The target is a DUF1801 domain-containing protein from Flavobacteriaceae, or possibly one domain of it. The site of interest is a largely helical surface, rich in aliphatic side chains and bordered by loops and polar residues. The binder is a 123-residue nanobody.

Target sequence: MKPAEAYILNQPEPYRSILLHVQAVIELTVPEIKLLYKYKIPFYYYKNKPFVYLNVSQKRQYVDVAFMKGYNLTLHQNELIGEGRTLVKSLRYKSLEEIDQAVLVELLLAQIILVKN

Starting nanobody sequence: EVQLLESGGGEVQPGGSLRLSCAASGFTFSDYMMSWYRQAPGKQREWVSTINTEDKTLYAESVKGRFTISRDNAKNTLYLQMSSLRAEDTAVYYCAKAQVSEIDGVVYAIYYWGQGTLVTVKP

Predicted complex (target, then binder):
């Protein structure tokens, strides 16, 4: 079992279900994406560049979906959380019901364009 | 221009089946991930299912095991086979395509939607 998959499967609910769904959406949206394990978290790379990482904060009670070019994404800025970071912004989910599928897909597609440029 | 035209909606009894179609034009259909969304009266539009360019599929939990998304790239057509229909499946169903564009260095995500096709599951 690859370390990133082990990380996801070892999370308590609701975080495991959230991670599994987000993983499925990322891999569906970006078929050539590669899932690695870096800094003890699942870390997606697209065309050998950092793309998105997934992290569970049990202390803050959410799944963090961090976009490596989040500062440059122009849509959904009211839903992206920066917290003083200069390049990275995150979607944060406390439940499956909080996942807005269209928003997640739109941000993934927009970041593909930013990485290709 | 991108055009999406849904068809196949209608009235059906609980437990019944319908097959929805979406005829696509104005873009290279096989290059894009395609989705179905639905909107019941007074509710927000909700995601139903997505199929990517490699025919990998994903479904909302509420429709898993009952709905099947498929595509025919030769006919530029997206399908949704619905079975075991329930009253809560009553909605307008939309074919959807997300497209990303860059205008003057700014990246935009633009959704294209069809006009929708109504599915009514009788009580």
């Amino acid at each position: 079992m690859k370390p990133a998959e082990a990380y996801i499967l070892n999370q308590p609910e609701p975080y495991r279900s959230i991670l599994l769904h987000v993983q499925a959406v990322i891999e569906l949206t970006v078929p050539e994406i590669k899932l690695l394990y870096k800094y003890k978290i699942p870390f997606y790379y697209y065309k050998n560049k950092p793309f998105v990482y997934l992290n569970v904060s049990q202390k803050r009670q959410y799944v963090d979906v961090a976009f490596m070019k989040g500062y440059n994404l122009t849509l959904h800025q009211n839903e992206l959380i920066g917290e003083g970071r200069t390049l990275v912004k995150s979607l944060r989910y406390k439940s499956l019901e909080e996942i807005d599928q269209a928003v997640l897909v739109e941000l993934l597609l927009a970041q593909i364009i930013l990485v290709k440029n | 221009e991108v055009q999406l035209l849904e068809s196949g909606g209608g009235e059906v009894q609980p437990g019944g089946s319908l097959r929805l179609s979406c005829a696509a034009s104005g873009f290279t259909f096989s290059d894009y991930m395609m989705s179905w969304y639905r909107q019941a009266p007074g509710k927000q539009r909700e995601w139903v299912s997505t199929i990517n360019t490699e025919d990998k599929t994903l479904y909302a939990e509420s429709v898993k095991g009952r709905f099947t998304i498929s595509r025919d790239n030769a006919k530029n057509t997206l399908y949704l086979q619905m079975s075991s229909l329930r009253a809560e499946d009553t909605a307008v169903y939309y074919c959807a395509k997300a497209q990303v564009s860059e205008i003057d260095g700014v990246v935009y995500a633009i959704y294209y939607w069809g006009q929708g096709t109504l599915v009514t599951v009788k009580p």

Both chains are numbered sequentially, with no antibody numbering scheme. Every structure here, and every gain, loss or lack of change in binding, is estimated by computation rather than measured.

At the start, the nanobody's CDR1, CDR2 and framework Trp47 gather around the target helix spanning His21 to Thr29. CDR3 lies along a second helix, from target Ala102 to Leu114, and reaches the loop at target Thr74.

## Candidate 1

The first substitution is Ala98 to Trp, at the base of CDR3, where the alanine only grazes target Leu109. It is predicted to weaken binding severely. No reliable bound pose emerges, perhaps because there is no room for an indole ring.

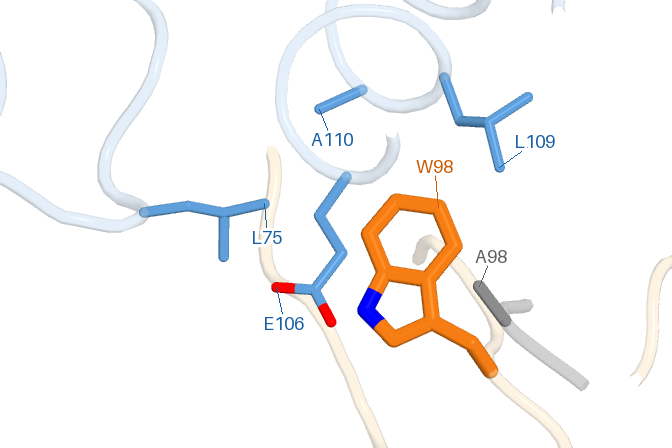
Ala98 to Trp near target Leu75, Glu106, Leu109 and Ala110, with the old side chain gray, the new one orange and target residues blue. These views use one predicted model apiece and draw its polar contacts as dashes; the text goes by what most predictions agree on, which may be fewer bonds.

## Candidate 2

Met33 to Gly in CDR1 is paired with Val107 to Ile in CDR3. The methionine rests against target Leu28, Thr29 and Val105. The valine touches target Ala110, Ile113 and Leu114 and makes a backbone hydrogen bond to Thr74. The pair is predicted to impair binding greatly, leaving the placement of the nanobody uncertain. Glycine gives up a side chain that bridges two helices, though this candidate alone cannot assign the blame.

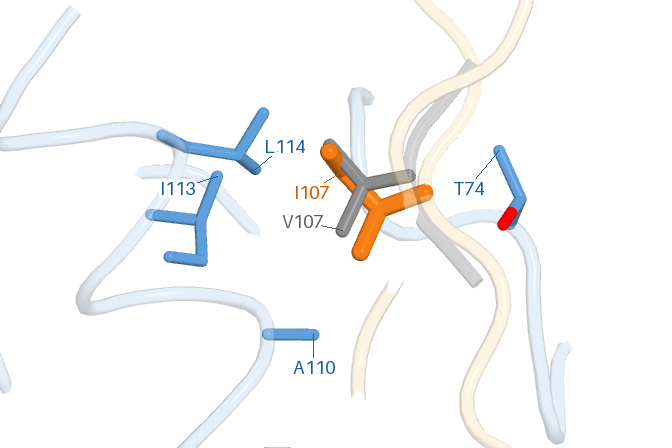
Val107 to Ile, superimposed on the earlier pose, with target Thr74, Ala110, Ile113 and Leu114.

## Candidate 3

Val107 to Ile now comes alone, replacing the same valine between target Thr74 and the second helix. It is predicted to improve binding, giving the best design so far. Isoleucine keeps the hydrogen bond and the contacts with target Ala110 and Leu114, and exchanges Ile113 for Leu75, while binder Val106 loses touch with target Thr74. The extra carbon probably fills the space between loop and helix better. The comparison also implicates Met33 to Gly in the previous loss.

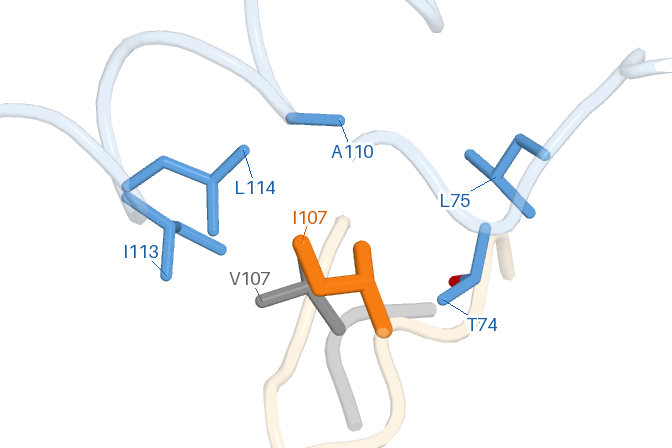
Val107 to Ile among target Thr74, Leu75, Ala110, Ile113 and Leu114.

## Candidate 4

With Ile107 carried forward, CDR2 receives Thr50 to Val and Asn52 to Asp. Both original residues touch target Leu28, and the asparagine hydrogen-bonds to its backbone. Together the substitutions are predicted to weaken binding sharply, and no dependable complex is found. One possible cause is that aspartate cannot donate a hydrogen bond to a backbone carbonyl as an amide can.

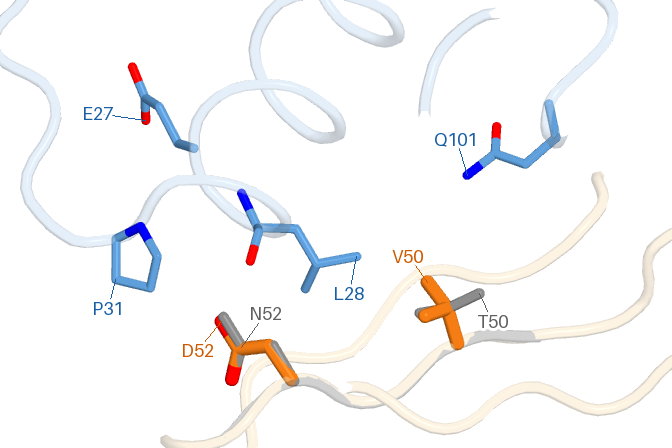
Thr50 to Val and Asn52 to Asp, superimposed on the earlier pose, near target Glu27, Leu28 and Pro31.

## Candidate 5

Glu54 to Arg and Leu58 to Tyr also fall in CDR2, where the glutamate meets target Pro31 and the leucine covers target His21, Ala24 and Val25. This combination is predicted to impair binding heavily. Without a trustworthy pose, the effect of reversing a charge cannot be told from that of setting a large ring against the helix.

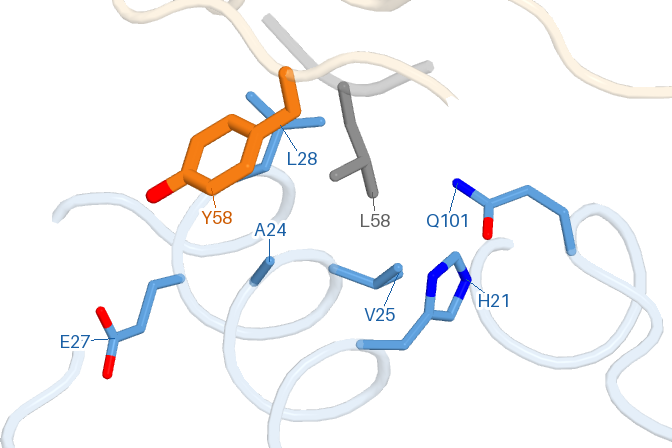
Leu58 to Tyr beside target His21, Ala24, Val25 and Leu28.

## Candidate 6

Thr57 to Ile alters a CDR2 residue that brushes target Leu28, while Val100 to Tyr alters a CDR3 residue seated on target Leu109, Ala110 and Ile113. Binding is predicted to weaken greatly, with no well-defined complex. Crowding by the tyrosine is plausible, although the isoleucine may contribute.

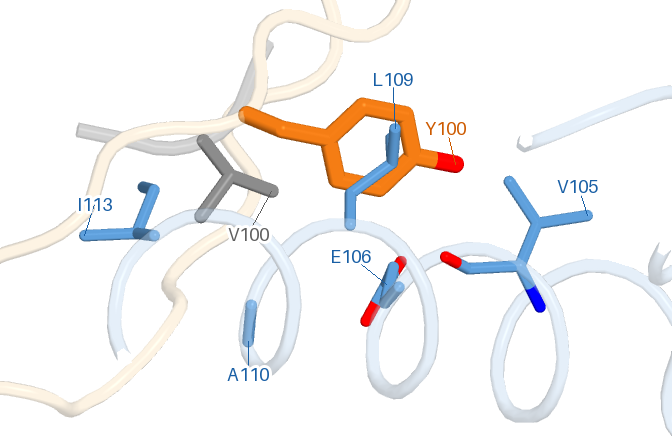
Val100 to Tyr, superimposed on the earlier pose, with target Glu106, Leu109, Ala110 and Ile113.

## Candidate 7

Leu58 to Phe accompanies Ser101 to Phe. The leucine lies on target His21, Ala24 and Val25, and the CDR3 serine just reaches target Ile113. The two rings are predicted to impair binding severely, and the pose is unresolved. Added hydrophobic surface may be of little use when its shape does not match the site.

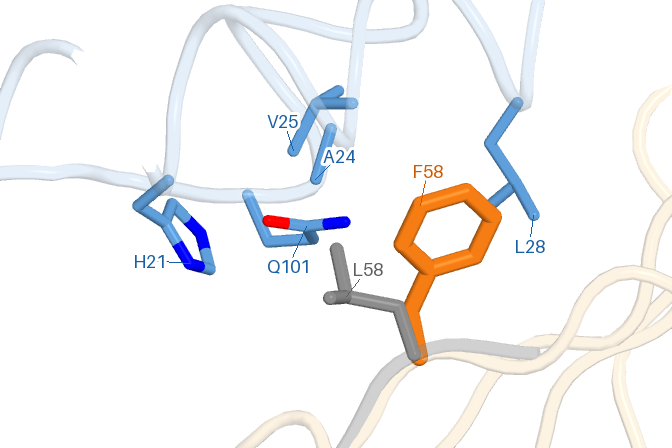
Leu58 to Phe, superimposed on the earlier pose, beside target His21, Ala24, Val25 and Leu28.

## Candidate 8

Thr50 to Phe and Asn52 to Ile replace the two CDR2 residues that hold target Leu28. They are predicted to weaken binding by a wide margin, and no credible pose remains. As in candidate 4, the amide that bonds to the target backbone is gone, which suggests a shared cause, but position 50 changes in both cases too.

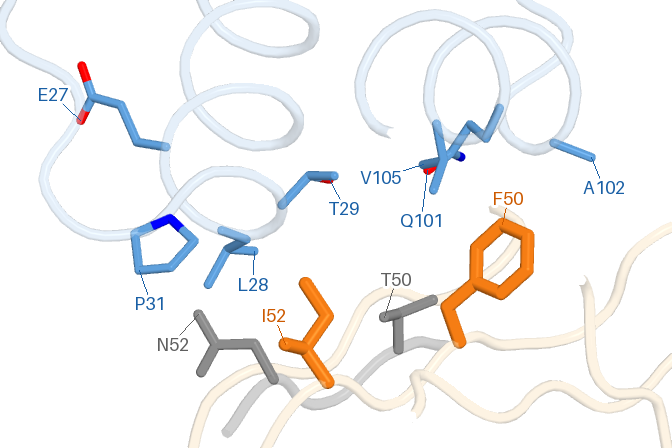
Thr50 to Phe and Asn52 to Ile near target Leu28, Thr29, Pro31 and Val105.

## Candidate 9

In CDR3, Gln99 to Glu is combined with Ser101 to Arg. The glutamine has no persistent contact with the target, and the serine only skims target Ile113. The pair is predicted to strengthen binding, and both substitutions enter the best design so far. Neither new side chain engages the target steadily, and binder Ala109 loses a contact with target Leu75, so the contacts do not explain the gain.

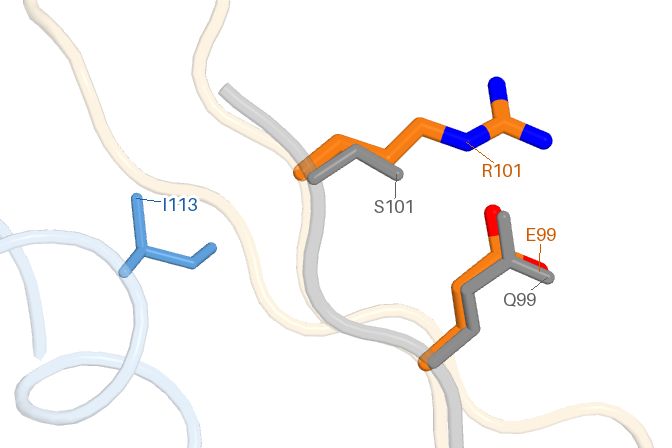
Gln99 to Glu and Ser101 to Arg, shown with target Ile113.

## Candidate 10

Ala109 to Ile and Tyr111 to Arg change two CDR3 residues that both lean on target Glu106. They are predicted to improve binding and are carried forward. The arginine forms a salt bridge with that glutamate, and the isoleucine touches both it and target Leu75, while binder Val100 loses contact with target Ala110. Charge pairing is an attractive explanation, though the added packing could also help.

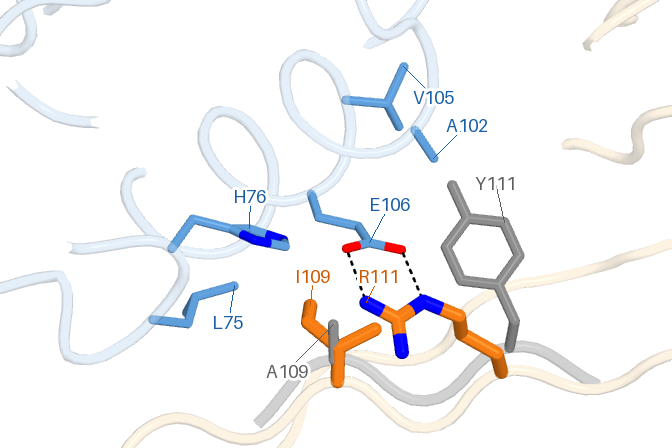
Ala109 to Ile and Tyr111 to Arg near target Leu75, Ala102 and Glu106.

## Candidate 11

Leu58 to Trp comes with Glu102 to Val in CDR3. Here the leucine contacts target His21, Ala24, Val25 and Leu28, and the glutamate lies against target Ile113. The substitutions are predicted to impair binding drastically, with no reliable docking arrangement. All three aromatic replacements at position 58 thus accompany large losses, hinting at limited room, although each has a partner substitution.

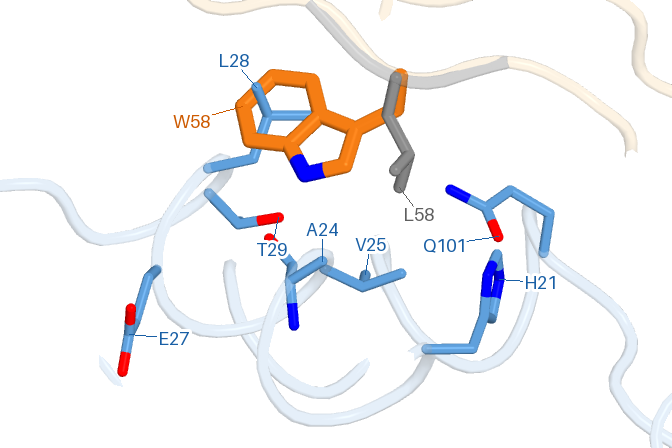
Leu58 to Trp, superimposed on the earlier pose, with target His21, Ala24, Val25 and Leu28.

## Candidate 12

Ile107 to Leu is joined by Ile109 to Ala, which restores the starting residue. The first isoleucine touches target Leu75, Ala110 and Leu114, and the second touches target Leu75 and Glu106. This candidate is predicted to strengthen binding and becomes the best design so far.

Leucine retains the contacts at position 107, including the backbone bond to target Thr74, and adds target Leu73 and Ile113. The alanine touches only target Glu106, while binder Val100 gains target Glu106 and Ala110. Branching farther from the backbone may let leucine span loop and helix more fully, and a large side chain at binder position 109 appears dispensable in this setting.

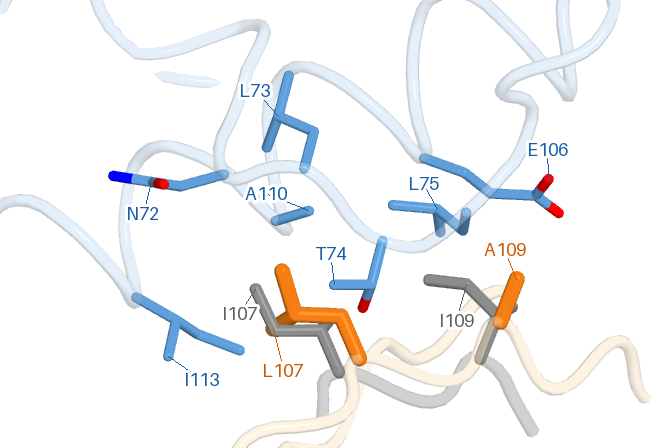
Ile107 to Leu and Ile109 to Ala among target Leu73, Thr74, Leu75, Glu106, Ala110 and Ile113.

## Candidate 13

Met33 to Gly is combined with Leu107 to Ile. The methionine touches target Thr29 and Val105, and the leucine sits between the target's Thr74 loop and second helix. Binding is predicted to weaken steeply. The nanobody shifts, and neither new residue holds a steady target contact. Since isoleucine is accommodated in earlier designs, the missing methionine is the likelier main cause.

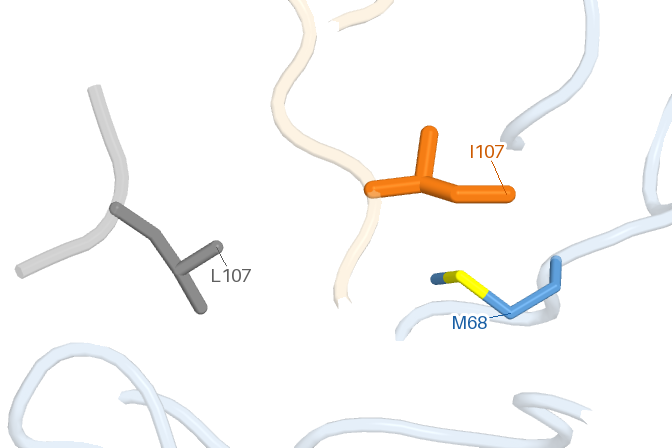
Leu107 to Ile near target Met68, with the previous binder superimposed on the new pose.

## Candidate 14

Glu54 to Asp shortens the CDR2 side chain that rests on target Pro31. It is predicted to leave binding essentially unchanged and is not carried forward. Aspartate keeps the charge but scarcely reaches the proline, suggesting that this contact contributes little.

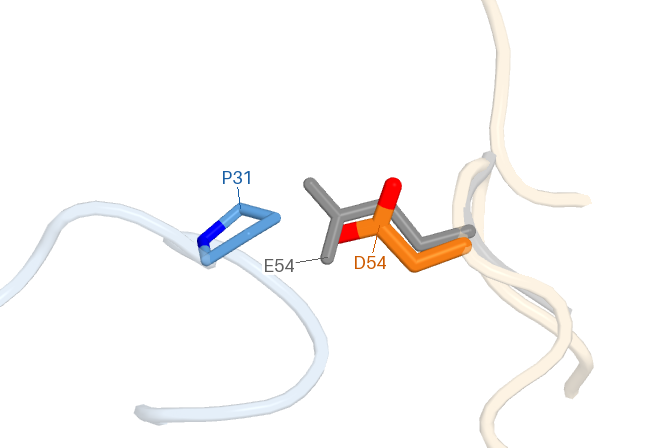
Glu54 to Asp beside target Pro31.

## Candidate 15

Leu58 to Ser replaces the side chain covering target His21, Ala24 and Val25, and Arg111 to His replaces the salt-bridge partner of target Glu106. The pair is predicted to impair binding severely, and no convincing pose is obtained. Serine offers little nonpolar surface, and histidine is shorter than arginine and mostly neutral, so either could be responsible.

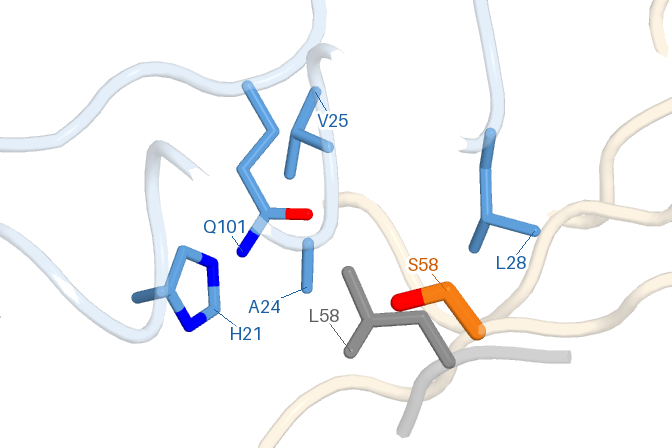
Leu58 to Ser near target His21, Ala24, Val25 and Leu28.

## Candidate 16

Val100 to His is made alone, where the valine nestles against target Glu106, Leu109, Ala110 and Ile113. It is predicted to weaken binding greatly, leaving the bound geometry uncertain. A larger, more polar ring probably fits poorly on this mostly aliphatic patch, a reading consistent with the tyrosine in candidate 6.

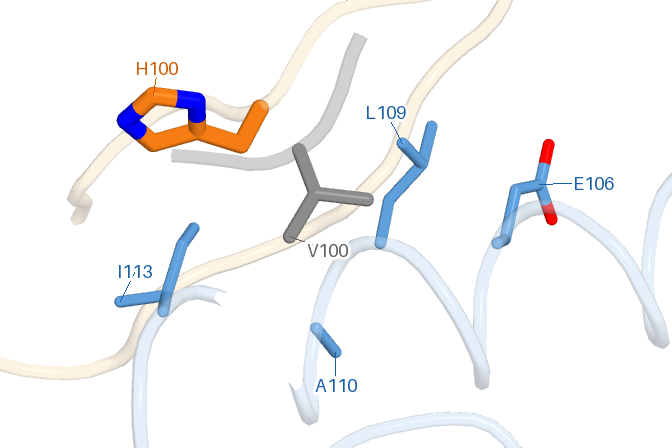
Val100 to His, superimposed on the earlier pose, with target Glu106, Leu109, Ala110 and Ile113.

## Candidate 17

Leu107 to Val is paired with Arg111 to Ser. The leucine contacts target Leu73, Leu75, Ala110, Ile113 and Leu114, and the arginine pairs with target Glu106. These substitutions are predicted to impair binding strongly. Valine keeps the helix contacts and backbone bond but loses both loop leucines, although binder Val106 regains target Thr74. Serine hydrogen-bonds to the glutamate in place of the salt bridge. Shorter reach and lost charge may both count.

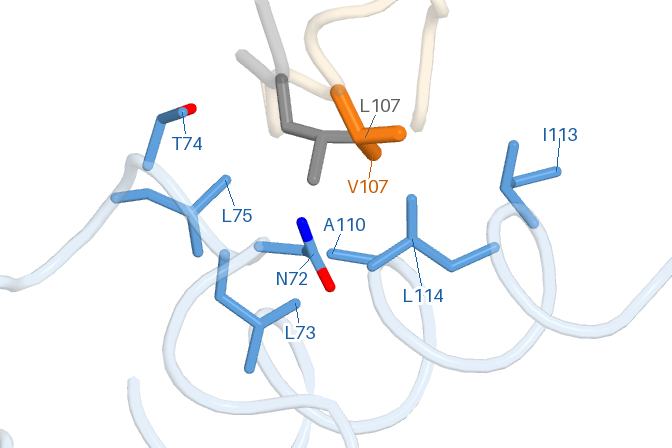
Leu107 to Val among target Leu73, Thr74, Leu75, Ala110, Ile113 and Leu114.

## The resulting interface

Candidate 12 is the best design overall and is predicted to bind far better than the start. Its net substitutions all lie in CDR3: Gln99 to Glu, Ser101 to Arg, Val107 to Leu and Tyr111 to Arg.

Final nanobody sequence: EVQLLESGGGEVQPGGSLRLSCAASGFTFSDYMMSWYRQAPGKQREWVSTINTEDKTLYAESVKGRFTISRDNAKNTLYLQMSSLRAEDTAVYYCAKAEVREIDGVLYAIRYWGQGTLVTVKP

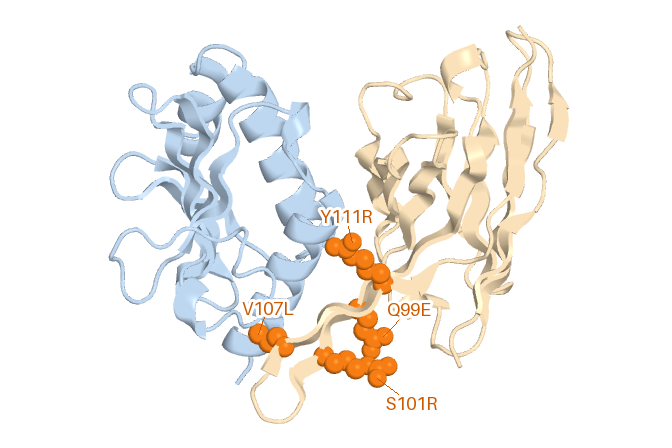
The final complex, with the target pale blue, the binder pale orange and side chains that differ from the start as orange spheres.

The predictions favor a binder that meets this target with fitted aliphatic side chains and a few well-placed polar groups. In CDR3, that means leucine at position 107, reaching both loop and helix while its backbone bonds to target Thr74, a compact valine at 100, and arginine at 111 opposite target Glu106. Binder Glu99 and Arg101 are favored as a pair, for no evident contact reason.

Around the first helix, the predictions favor keeping binder Met33 and, on evidence from paired substitutions only, Leu58, the small Thr50 and the hydrogen-bonding Asn52. Binder position 54 accepts either acidic residue. The choices to avoid are glycine at 33, tryptophan at 98 and polar rings at 100, and, less certainly, aromatic residues or serine at 58 and loss of the amide at 52.